Designing a nanobody against ribonuclease P protein component 2

The nanobody covers a surface of ribonuclease P protein component 2, from the DPANN group of archaea, where helices, a loop and neighboring strands present a mixture of hydrophobic, polar and charged side chains. All structures and binding outcomes here are computed predictions, and none comes from an experiment.

Target sequence: MNIKRKIKPLLPSLREKKRYIAFEIVSEGQIKDISAVSRQIKDNSLNFFGELGLANAGLMVVEDCWNRDAQRGIIRVNNKYMNHAKASLALISAIDGKEALVRSLGASGTLKKAKDKYMAA

Starting nanobody: QVQLQESGGGLVQPGGSLRLSCAASGFTVSSYVMSWVRQAPGEGREWVSSIFSRSGRPYYADSVKGRFTIARDNVKNTLYLLMDSLKSDDTAVYYCARLAPPPELYSWGQGTQVTVSS

Predicted starting complex, target first:
């Protein structure tokens, strides 16, 4: 009576371990708009991975964690694509019309650990 | 046609120095954000240093700050990475990269091997 349905296989991106990469924007002026940051990361990642590669990487900008004053944020990726994601960030050269770089600060296995270690400065 | 040719790598003892060069053709190095990126065996590419186009301001990864210097020579159209106080952790293939915002494609060369013996 206690089994309601068969266990279904998870989609590949749901079965993979996640990593949370903290990043910092280095720019000539402050980047105020998380939407511009997210759009730029997504655009550069699409060019880096292609459509299929981006879907498999599971890359997501965790916008709720954006710290405007520190210019820091977090992305989530599937563990197997962590180094590729770091590489794609390193190729960004402008955000919101300003020259900007995105450097990786480090990665953690949980969002909480990434926030505690990298976002509190 | 954009081309980047890295050179200057080699085998060096810890504490030693090297100068990497990146000869560029098909574009002007001062018109783009230029970067050095490295890749150690079995690892992904790691950002090392960049120089902004207009300001010429250099930026460095924490792991190399104070030891590495990025520079450009606009007459020779060449990017440099001066590496001092080398450590075994610096062993990698070093790539010169021209960055561009989408939809322009970024470009990089074939890389030059730096090996710091322990």

Changes are always in the binder, and the residues they contact belong to the target. Each mutant is built on the working design, the best so far, and its changes are kept only if it is predicted to bind better.

Binder Val33 in CDR1 rests against target Ser93 and Glu99, and Leu99 in CDR3 against target Leu91 and Ser93. Would one expect p.Val33Thr + p.Leu99Phe to bind less well than the starting design?

Result: Yes, much weaker binding is expected. The mutant cannot be placed reliably on the target, so neither change can be singled out.

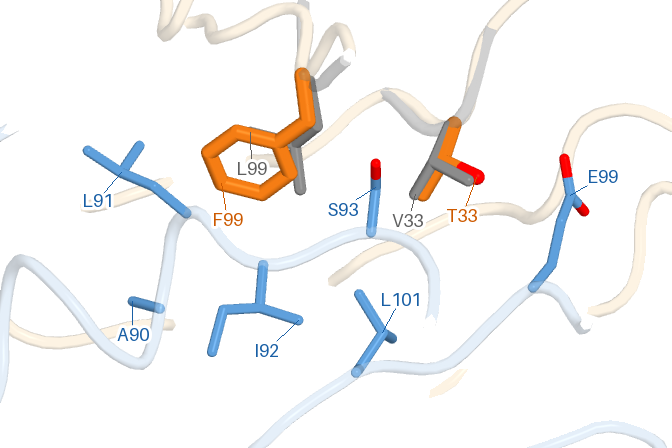
Changes p.Val33Thr + p.Leu99Phe are overlaid on the earlier pose near target Leu91, Ser93 and Glu99, with old side chains gray, new ones orange and target residues blue. These views use one predicted model apiece and draw its polar contacts as dashes; the text goes by what most predictions agree on, which may be fewer bonds.

Binder Ser53 in CDR2 hydrogen-bonds to target Glu99 through both backbone and side chain, while Leu99 and Tyr106 share target Leu91. Would p.Ser53Ala + p.Leu99Phe + p.Tyr106Thr make the binder better?

Result: Probably not; it looks far worse, with no dependable binding geometry. Removing a bonding hydroxyl and reshaping the cover over target Leu91 could both contribute.

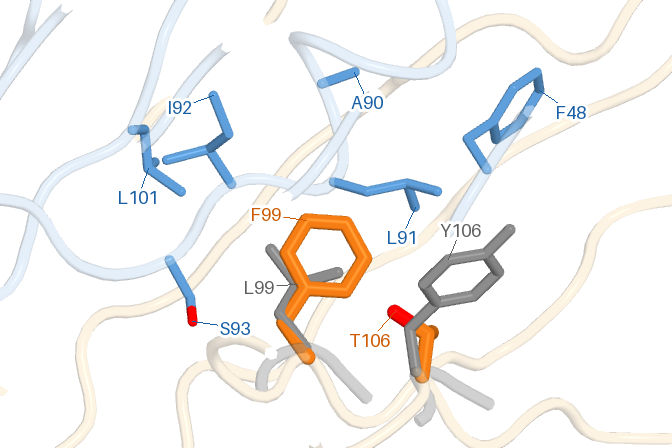
Changes p.Leu99Phe + p.Tyr106Thr appear with target Phe48, Leu91 and Ser93.

Binder Phe52 lies across target strand and loop residues 26 to 28 and 99 to 101. Tyr59 touches target Val26, and Pro102 meets target Asn44 and Asn47. Is p.Phe52Lys + p.Tyr59Val + p.Pro102Ser worth synthesizing, judging by its predicted binding?

Result: No, it is predicted to bind far worse, and its placement is uncertain. A charged lysine may be a poor substitute for a ring covering nonpolar strand residues.

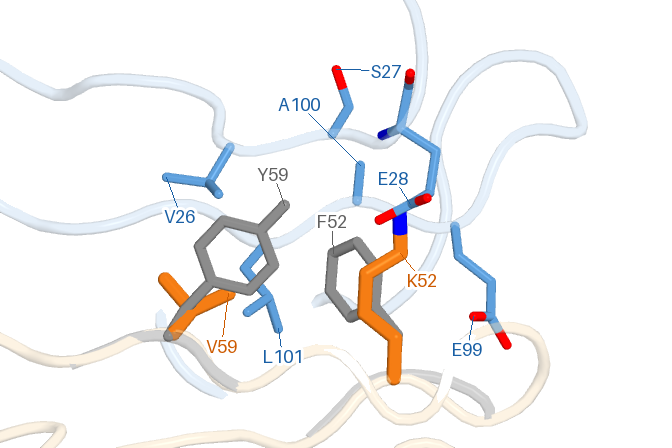
Changes p.Phe52Lys + p.Tyr59Val are overlaid on the earlier pose near target Val26, Glu99 and Leu101.

Binder Leu99 and Tyr106, both in CDR3, lean on target Leu91. Would p.Leu99Trp + p.Tyr106Thr be expected to bind more weakly than the working design, or more strongly?

Result: Much more weakly, the prediction suggests, and no clear pose emerges. Tryptophan may be too bulky for leucine's place, though its effect cannot be separated from threonine's.

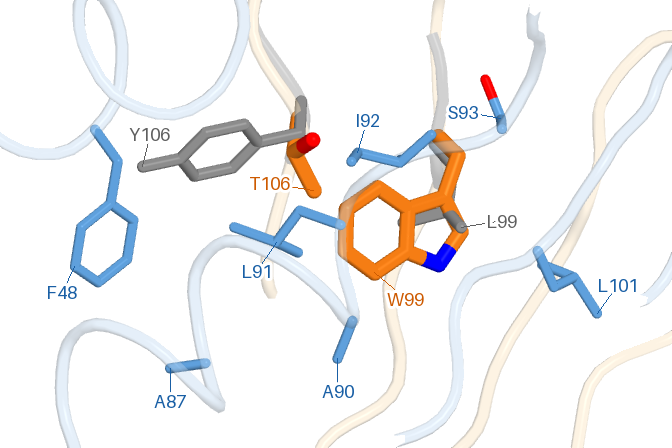
Changes p.Leu99Trp + p.Tyr106Thr are overlaid on the earlier pose near target Phe48, Leu91 and Ser93.

Binder Val33 contacts target Ser93 and Glu99, Arg54 in CDR2 grazes that glutamate, and Tyr106 meets target Leu91. Is weaker binding predicted for p.Val33His + p.Arg54His + p.Tyr106Trp?

Result: No, better binding is predicted, and this becomes the working design. His33 hydrogen-bonds to target Glu99 and touches Ser93 and Leu101, while His54 remains marginal. Trp106 spreads over target Asn47, Phe48 and Leu91. Binder Trp47 takes over from Ser50 against target Leu101, and Leu105 reaches target Asn47. The gain may reflect both broader packing and a hydrogen bond that valine's side chain cannot make.

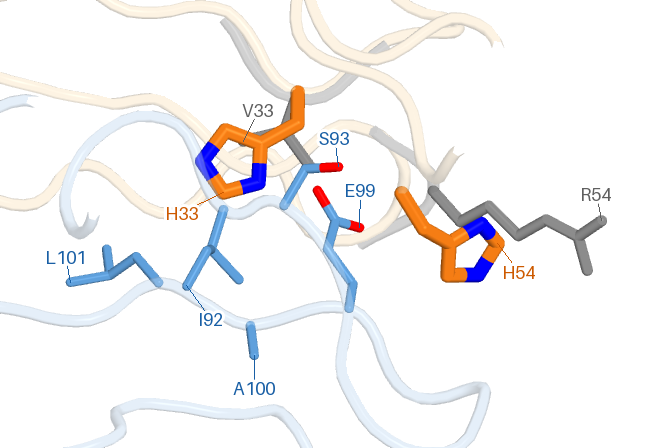
Changes p.Val33His + p.Arg54His appear with target Ser93, Glu99 and Leu101.

Binder Pro102 now only brushes target Gln40, while Trp106 covers target Asn47, Phe48 and Leu91. Would p.Pro102Lys + p.Trp106Arg improve the binder?

Result: Probably not; it looks worse. Lys102 finds no lasting partner, and Arg106 trades the ring's packing for a hydrogen bond to target Asn47. His33 also shifts its hydrogen bond from target Glu99 to the Ser93 backbone, so the cost may extend beyond the changed sites.

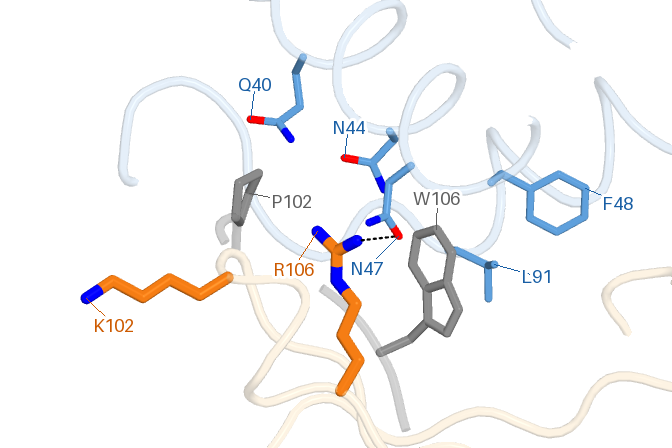
Changes p.Pro102Lys + p.Trp106Arg appear with target Gln40, Asn47, Phe48 and Leu91.

Binder Ser55 hydrogen-bonds to target Glu28, and Tyr59 rests on target Val26 and Leu101. In CDR3, Pro102 skims target Gln40 and Leu105 contacts target Asn47. Is p.Ser55Arg + p.Tyr59Ala + p.Pro102Gln + p.Leu105Pro worth making, given how it is expected to bind?

Result: No, predicted binding is far worse, without a trustworthy pose. Loss of the tyrosine ring and a proline constraint on CDR3 are both plausible causes.

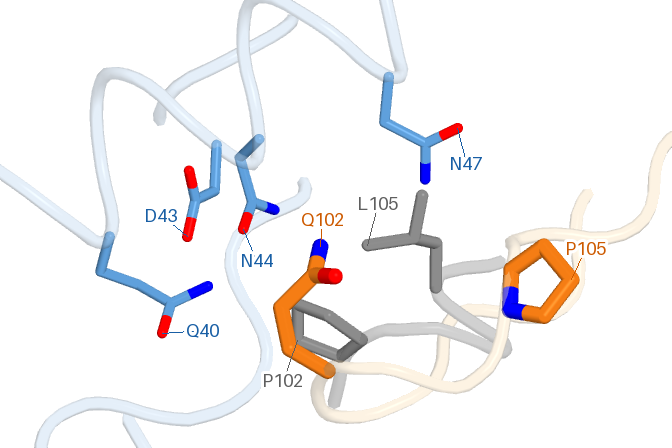
Changes p.Pro102Gln + p.Leu105Pro appear with target Gln40, Asp43, Asn44 and Asn47.

Binder Ser55 bonds to target Glu28, which Arg57 just reaches, and Leu105 sits against target Asn47. Would p.Ser55Gly + p.Arg57Tyr + p.Leu105Pro be expected to weaken binding or strengthen it?

Result: It is predicted to weaken it greatly. Gly55 and Pro105 hold no stable contacts, and Tyr57 only grazes target Leu101. Since glycine loosens a backbone and proline restricts it, altered loop shapes may be involved.

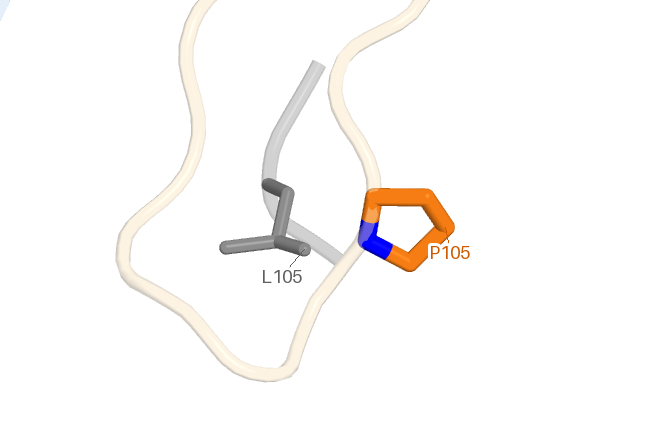
Change p.Leu105Pro is shown with the old binder laid onto the new pose and no target residue near enough to draw.

Binder Phe52 spans target Ser27, Glu28 and residues 99 to 101, Arg57 brushes target Glu28, and Tyr59 covers target Val26 and Leu101. Would one expect p.Phe52Asn + p.Arg57Tyr + p.Tyr59Arg to bind less well?

Result: Yes, far weaker binding is expected, and the pose is unresolved. Polar replacements for both rings probably suit the nonpolar strand surface poorly.

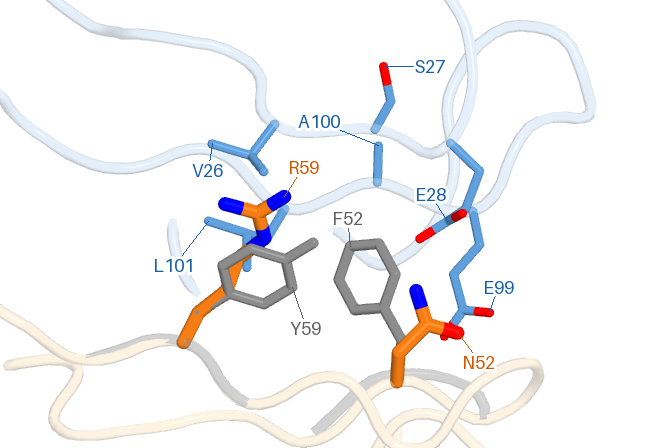
Changes p.Phe52Asn + p.Tyr59Arg are overlaid on the earlier pose near target Val26, Ala100 and Leu101.

Binder Ser53 hydrogen-bonds to target Glu99, Pro102 lightly touches target Gln40, and Leu105 meets target Asn47. Would p.Ser53Lys + p.Pro102Leu + p.Leu105Pro make a better binder?

Result: Probably not; it looks worse. Leu102 settles against target Asp43, Asn44 and Asn47, but Lys53 keeps only the backbone bond and Pro105 loses contact. The added helix packing apparently cannot offset the other effects.

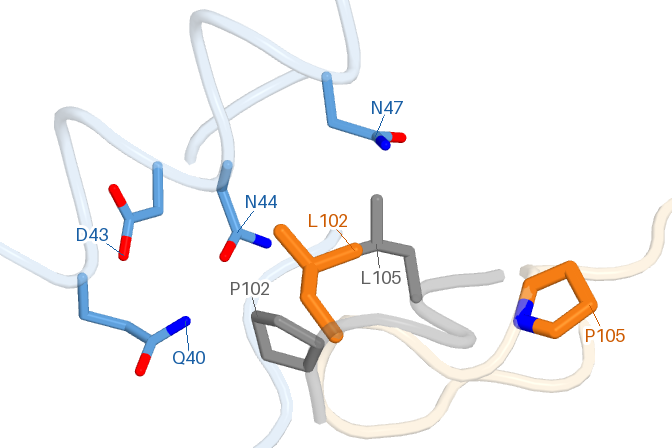
Changes p.Pro102Leu + p.Leu105Pro appear with target Asp43, Asn44 and Asn47.

Binder Ser50 grazes target Leu101, part of the patch under Phe52. Ala100 makes a backbone hydrogen bond to target Ser93, and Leu105 touches target Asn47. Does predicted binding make p.Ser50Arg + p.Phe52Glu + p.Ala100Leu + p.Leu105His worth synthesizing?

Result: No, computed binding is far worse, with no reliable placement. Glu52 would put negative charge near target Glu28 and Glu99, so repulsion is one possible explanation.

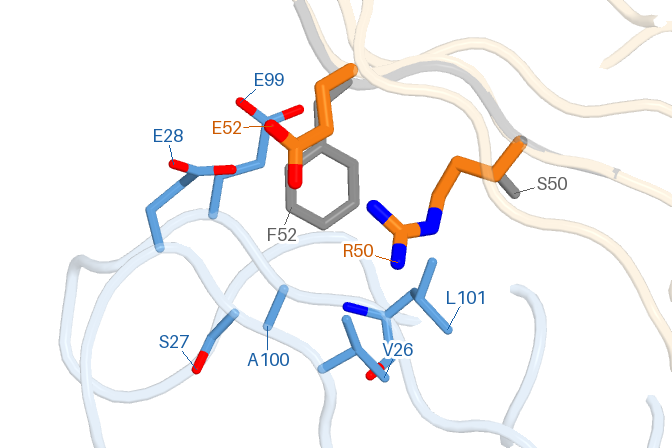
Changes p.Ser50Arg + p.Phe52Glu are overlaid on the earlier pose near target Glu28, Glu99 and Leu101.

Binder Ser50 skims target Leu101, Phe52 and Tyr59 cover the strands around it, and Ser53 bonds to target Glu99. Would p.Ser50Lys + p.Phe52Leu + p.Ser53Arg + p.Tyr59Trp be expected to bind more weakly or more strongly?

Result: Far more weakly, by prediction. Lys50 bonds to the target Ala90 backbone, Arg53 forms a salt bridge with target Glu99, and Trp59 extends to target Arg103. However, Leu52 retains only target Leu101, binder His33 and Trp47 lose that residue, and Ser55 loses its bond to target Glu28. The lost fit seems to outweigh the new polar links.

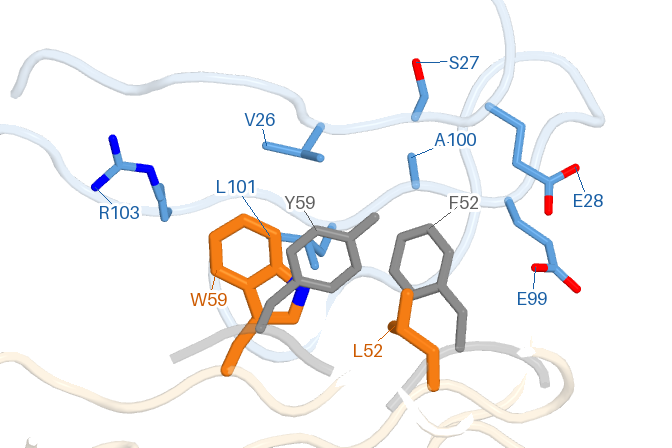
Changes p.Phe52Leu + p.Tyr59Trp appear with target Val26, Leu101 and Arg103.

Binder Arg57 and Pro102 make glancing contact with target Glu28 and Gln40, respectively. Is weaker binding expected from p.Arg57Asn + p.Pro102Arg?

Result: No, stronger binding is predicted, and both changes join the working design. Neither new side chain steadily touches the target, so direct contacts do not explain the gain. Elsewhere, binder framework residues Val37 and Arg45 meet target Leu91 and Phe48, respectively, while His33 leaves target Leu101 and Leu105 leaves target Asn47. Target Arg103 loses its salt bridge to binder Asp62 and lies near the similarly charged binder Lys65.

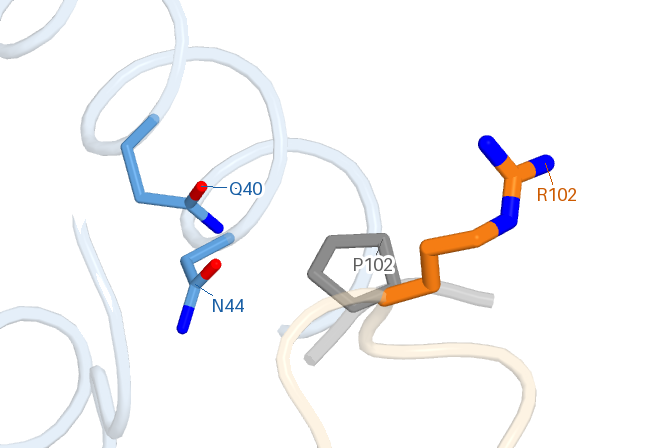
Change p.Pro102Arg appears with target Gln40 and Asn44.

Binder Leu99 nestles against target Leu91 and Ser93, and Pro103 against target Asn44 and Asn47. Would p.Leu99Arg + p.Pro103Leu improve the binder?

Result: Probably not; it looks far worse. Arg99 keeps leucine's partners and bonds to the backbone of target Ala90 and Ile92, but Leu103 scarcely reaches target Asn47. Binder Val37 leaves target Leu91, and Pro101 loses its backbone bond to target Gln40. Burying a charge or reshaping CDR3 could be responsible.

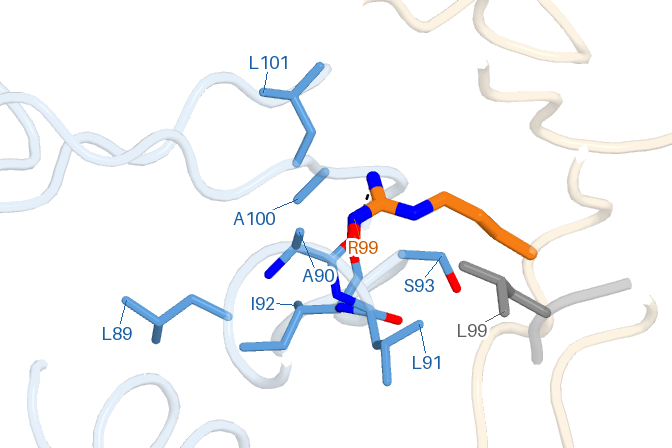
Change p.Leu99Arg appears with target Ala90, Leu91, Ile92 and Ser93.

Binder His54 now rests on target Glu28, while Leu99 and Trp106 contact target Leu91. Is p.His54Lys + p.Leu99Trp + p.Trp106Ile worth making, going by its computed binding?

Result: No, it is expected to bind far worse, and no convincing pose is found. Crowding at binder position 99 is again plausible, though unproven.

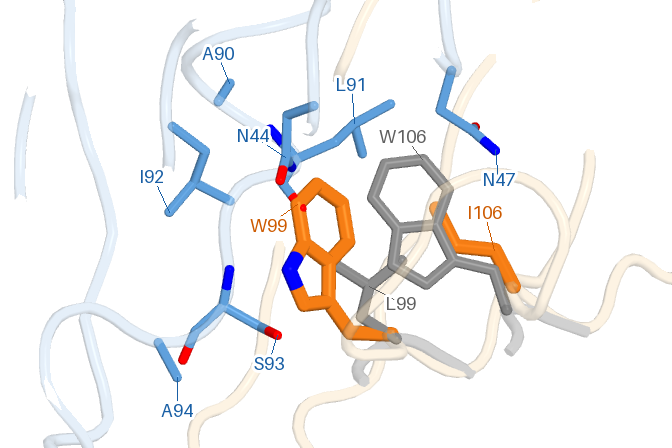
Changes p.Leu99Trp + p.Trp106Ile are overlaid on the earlier pose near target Asn47, Leu91 and Ser93.

Binder Phe52 covers target Glu28, Glu99, Ala100 and Leu101, and His54 also touches that Glu28. Is weaker or stronger binding predicted for p.Phe52Met + p.His54Tyr?

Result: Much weaker, according to the prediction. Met52 contacts target Val26, Glu99 and Ala100. Tyr54 keeps target Glu28 and adds a backbone bond to Glu99, while His33 regains target Leu101. These contacts do not readily explain so large a drop.

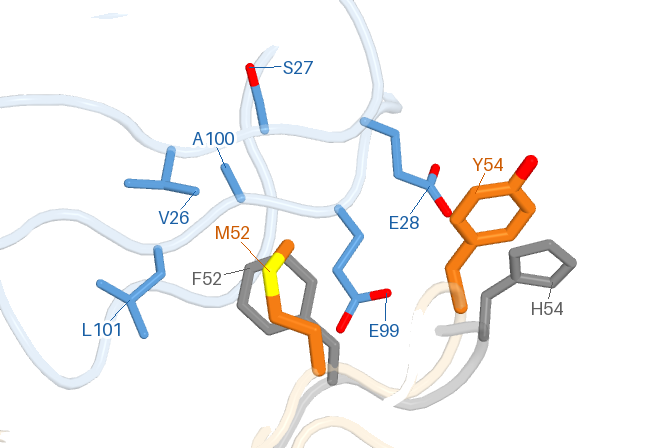
Changes p.Phe52Met + p.His54Tyr appear with target Val26, Glu28, Glu99 and Leu101.

Binder His33 and Ser53 hydrogen-bond to target Glu99, with His33 also touching Ser93. His54 meets target Glu28, and Glu104 grazes target Asn47. Would one expect p.His33Thr + p.Ser53Gly + p.His54Arg + p.Glu104Gly to bind less well?

Result: Yes, far weaker binding is expected. Thr33 and the Gly53 backbone still bond to target Glu99, Arg54 adds a salt bridge to it, and binder Asp62 again pairs with target Arg103. Yet Thr33 misses target Ser93, Gly104 has no stable partner, and the Val37 and Arg45 framework contacts disappear. Reduced packing and floppier loops may outweigh the charge pairs.

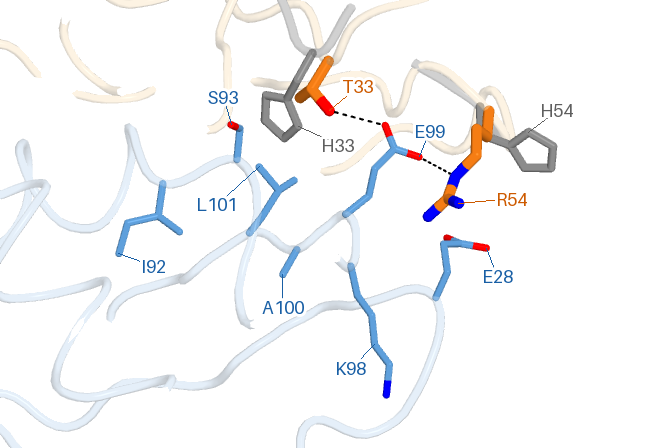
Changes p.His33Thr + p.His54Arg appear with target Glu28, Ser93 and Glu99.

Binder Phe52 lies over target Glu28 and residues 99 to 101, and His54 touches target Glu28. Leu105 has no regular partner, and Trp106 contacts target Leu91. Would p.Phe52Met + p.His54Tyr + p.Leu105Asp + p.Trp106Asn make the binder better?

Result: Probably, yes; it is predicted to bind better and becomes the working design. Met52 covers target Val26, Glu99, Ala100 and Leu101. Tyr54 lies against target Ser27, Glu28 and Glu99, hydrogen-bonding to the Ser27 backbone and, through its own backbone, to Glu99. His33 regains target Leu101, while Ser53 loses its side-chain bond. The same CDR2 pair fares far worse alone, so the changes at 105 and 106 together make the difference. Neither Asp105 nor Asn106 holds a target contact, which suggests an indirect effect, perhaps on CDR3 shape or solvent exposure.

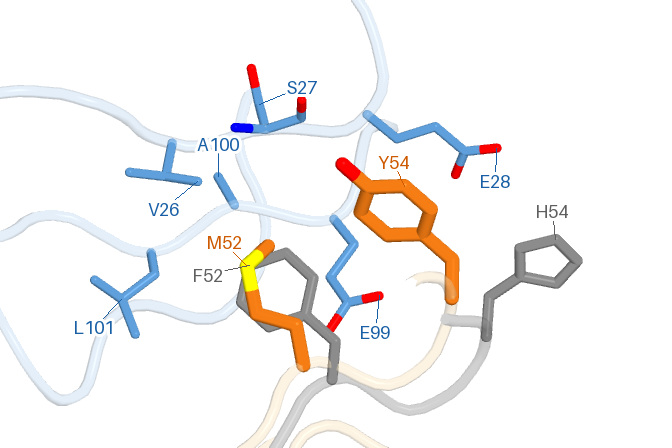
Changes p.Phe52Met + p.His54Tyr appear with target Val26, Ser27, Glu28, Glu99 and Leu101.

The best design overall, predicted to bind far better than the start, carries p.Val33His + p.Phe52Met + p.Arg54Tyr + p.Arg57Asn + p.Pro102Arg + p.Leu105Asp + p.Tyr106Asn.

Final nanobody: QVQLQESGGGLVQPGGSLRLSCAASGFTVSSYHMSWVRQAPGEGREWVSSIMSYSGNPYYADSVKGRFTIARDNVKNTLYLLMDSLKSDDTAVYYCARLAPRPEDNSWGQGTQVTVSS

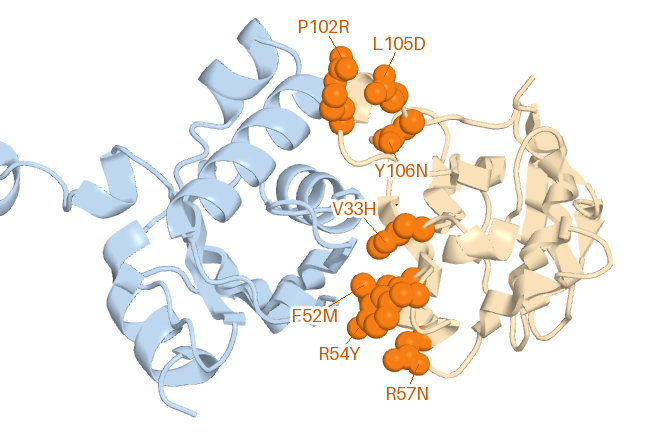
The whole final complex shows the target in pale blue, the binder in pale orange and side chains that differ from the start as orange spheres.

On the target's strands, the predictions favor hydrophobic cover for Val26, Ala100 and Leu101, supplied by binder Met52 and Tyr59. They also favor hydrogen bonds to target Glu99 combined with close packing, here from the rings of His33 and Tyr54 and the backbone at 53 and 54. Toward the helices, they favor keeping binder Leu99 against target Leu91 and Ser93, the Ala100 and Pro101 backbone bonds to target Ser93 and Gln40, and Pro103 against target Asn44 and Asn47. The framework contributes Arg45 against target Phe48 and Trp47 against target Ala87 and Ala90, while binder positions 105 and 106 can be polar in this setting.

The predictions disfavor mutants with charged or strongly polar residues at binder position 52, aromatics or arginine at 99, proline at 105, or replacements for Ser53 or Tyr59, as well as those that gain salt bridges while losing packing. Because these changes all come in groups, each is best judged together with its companions.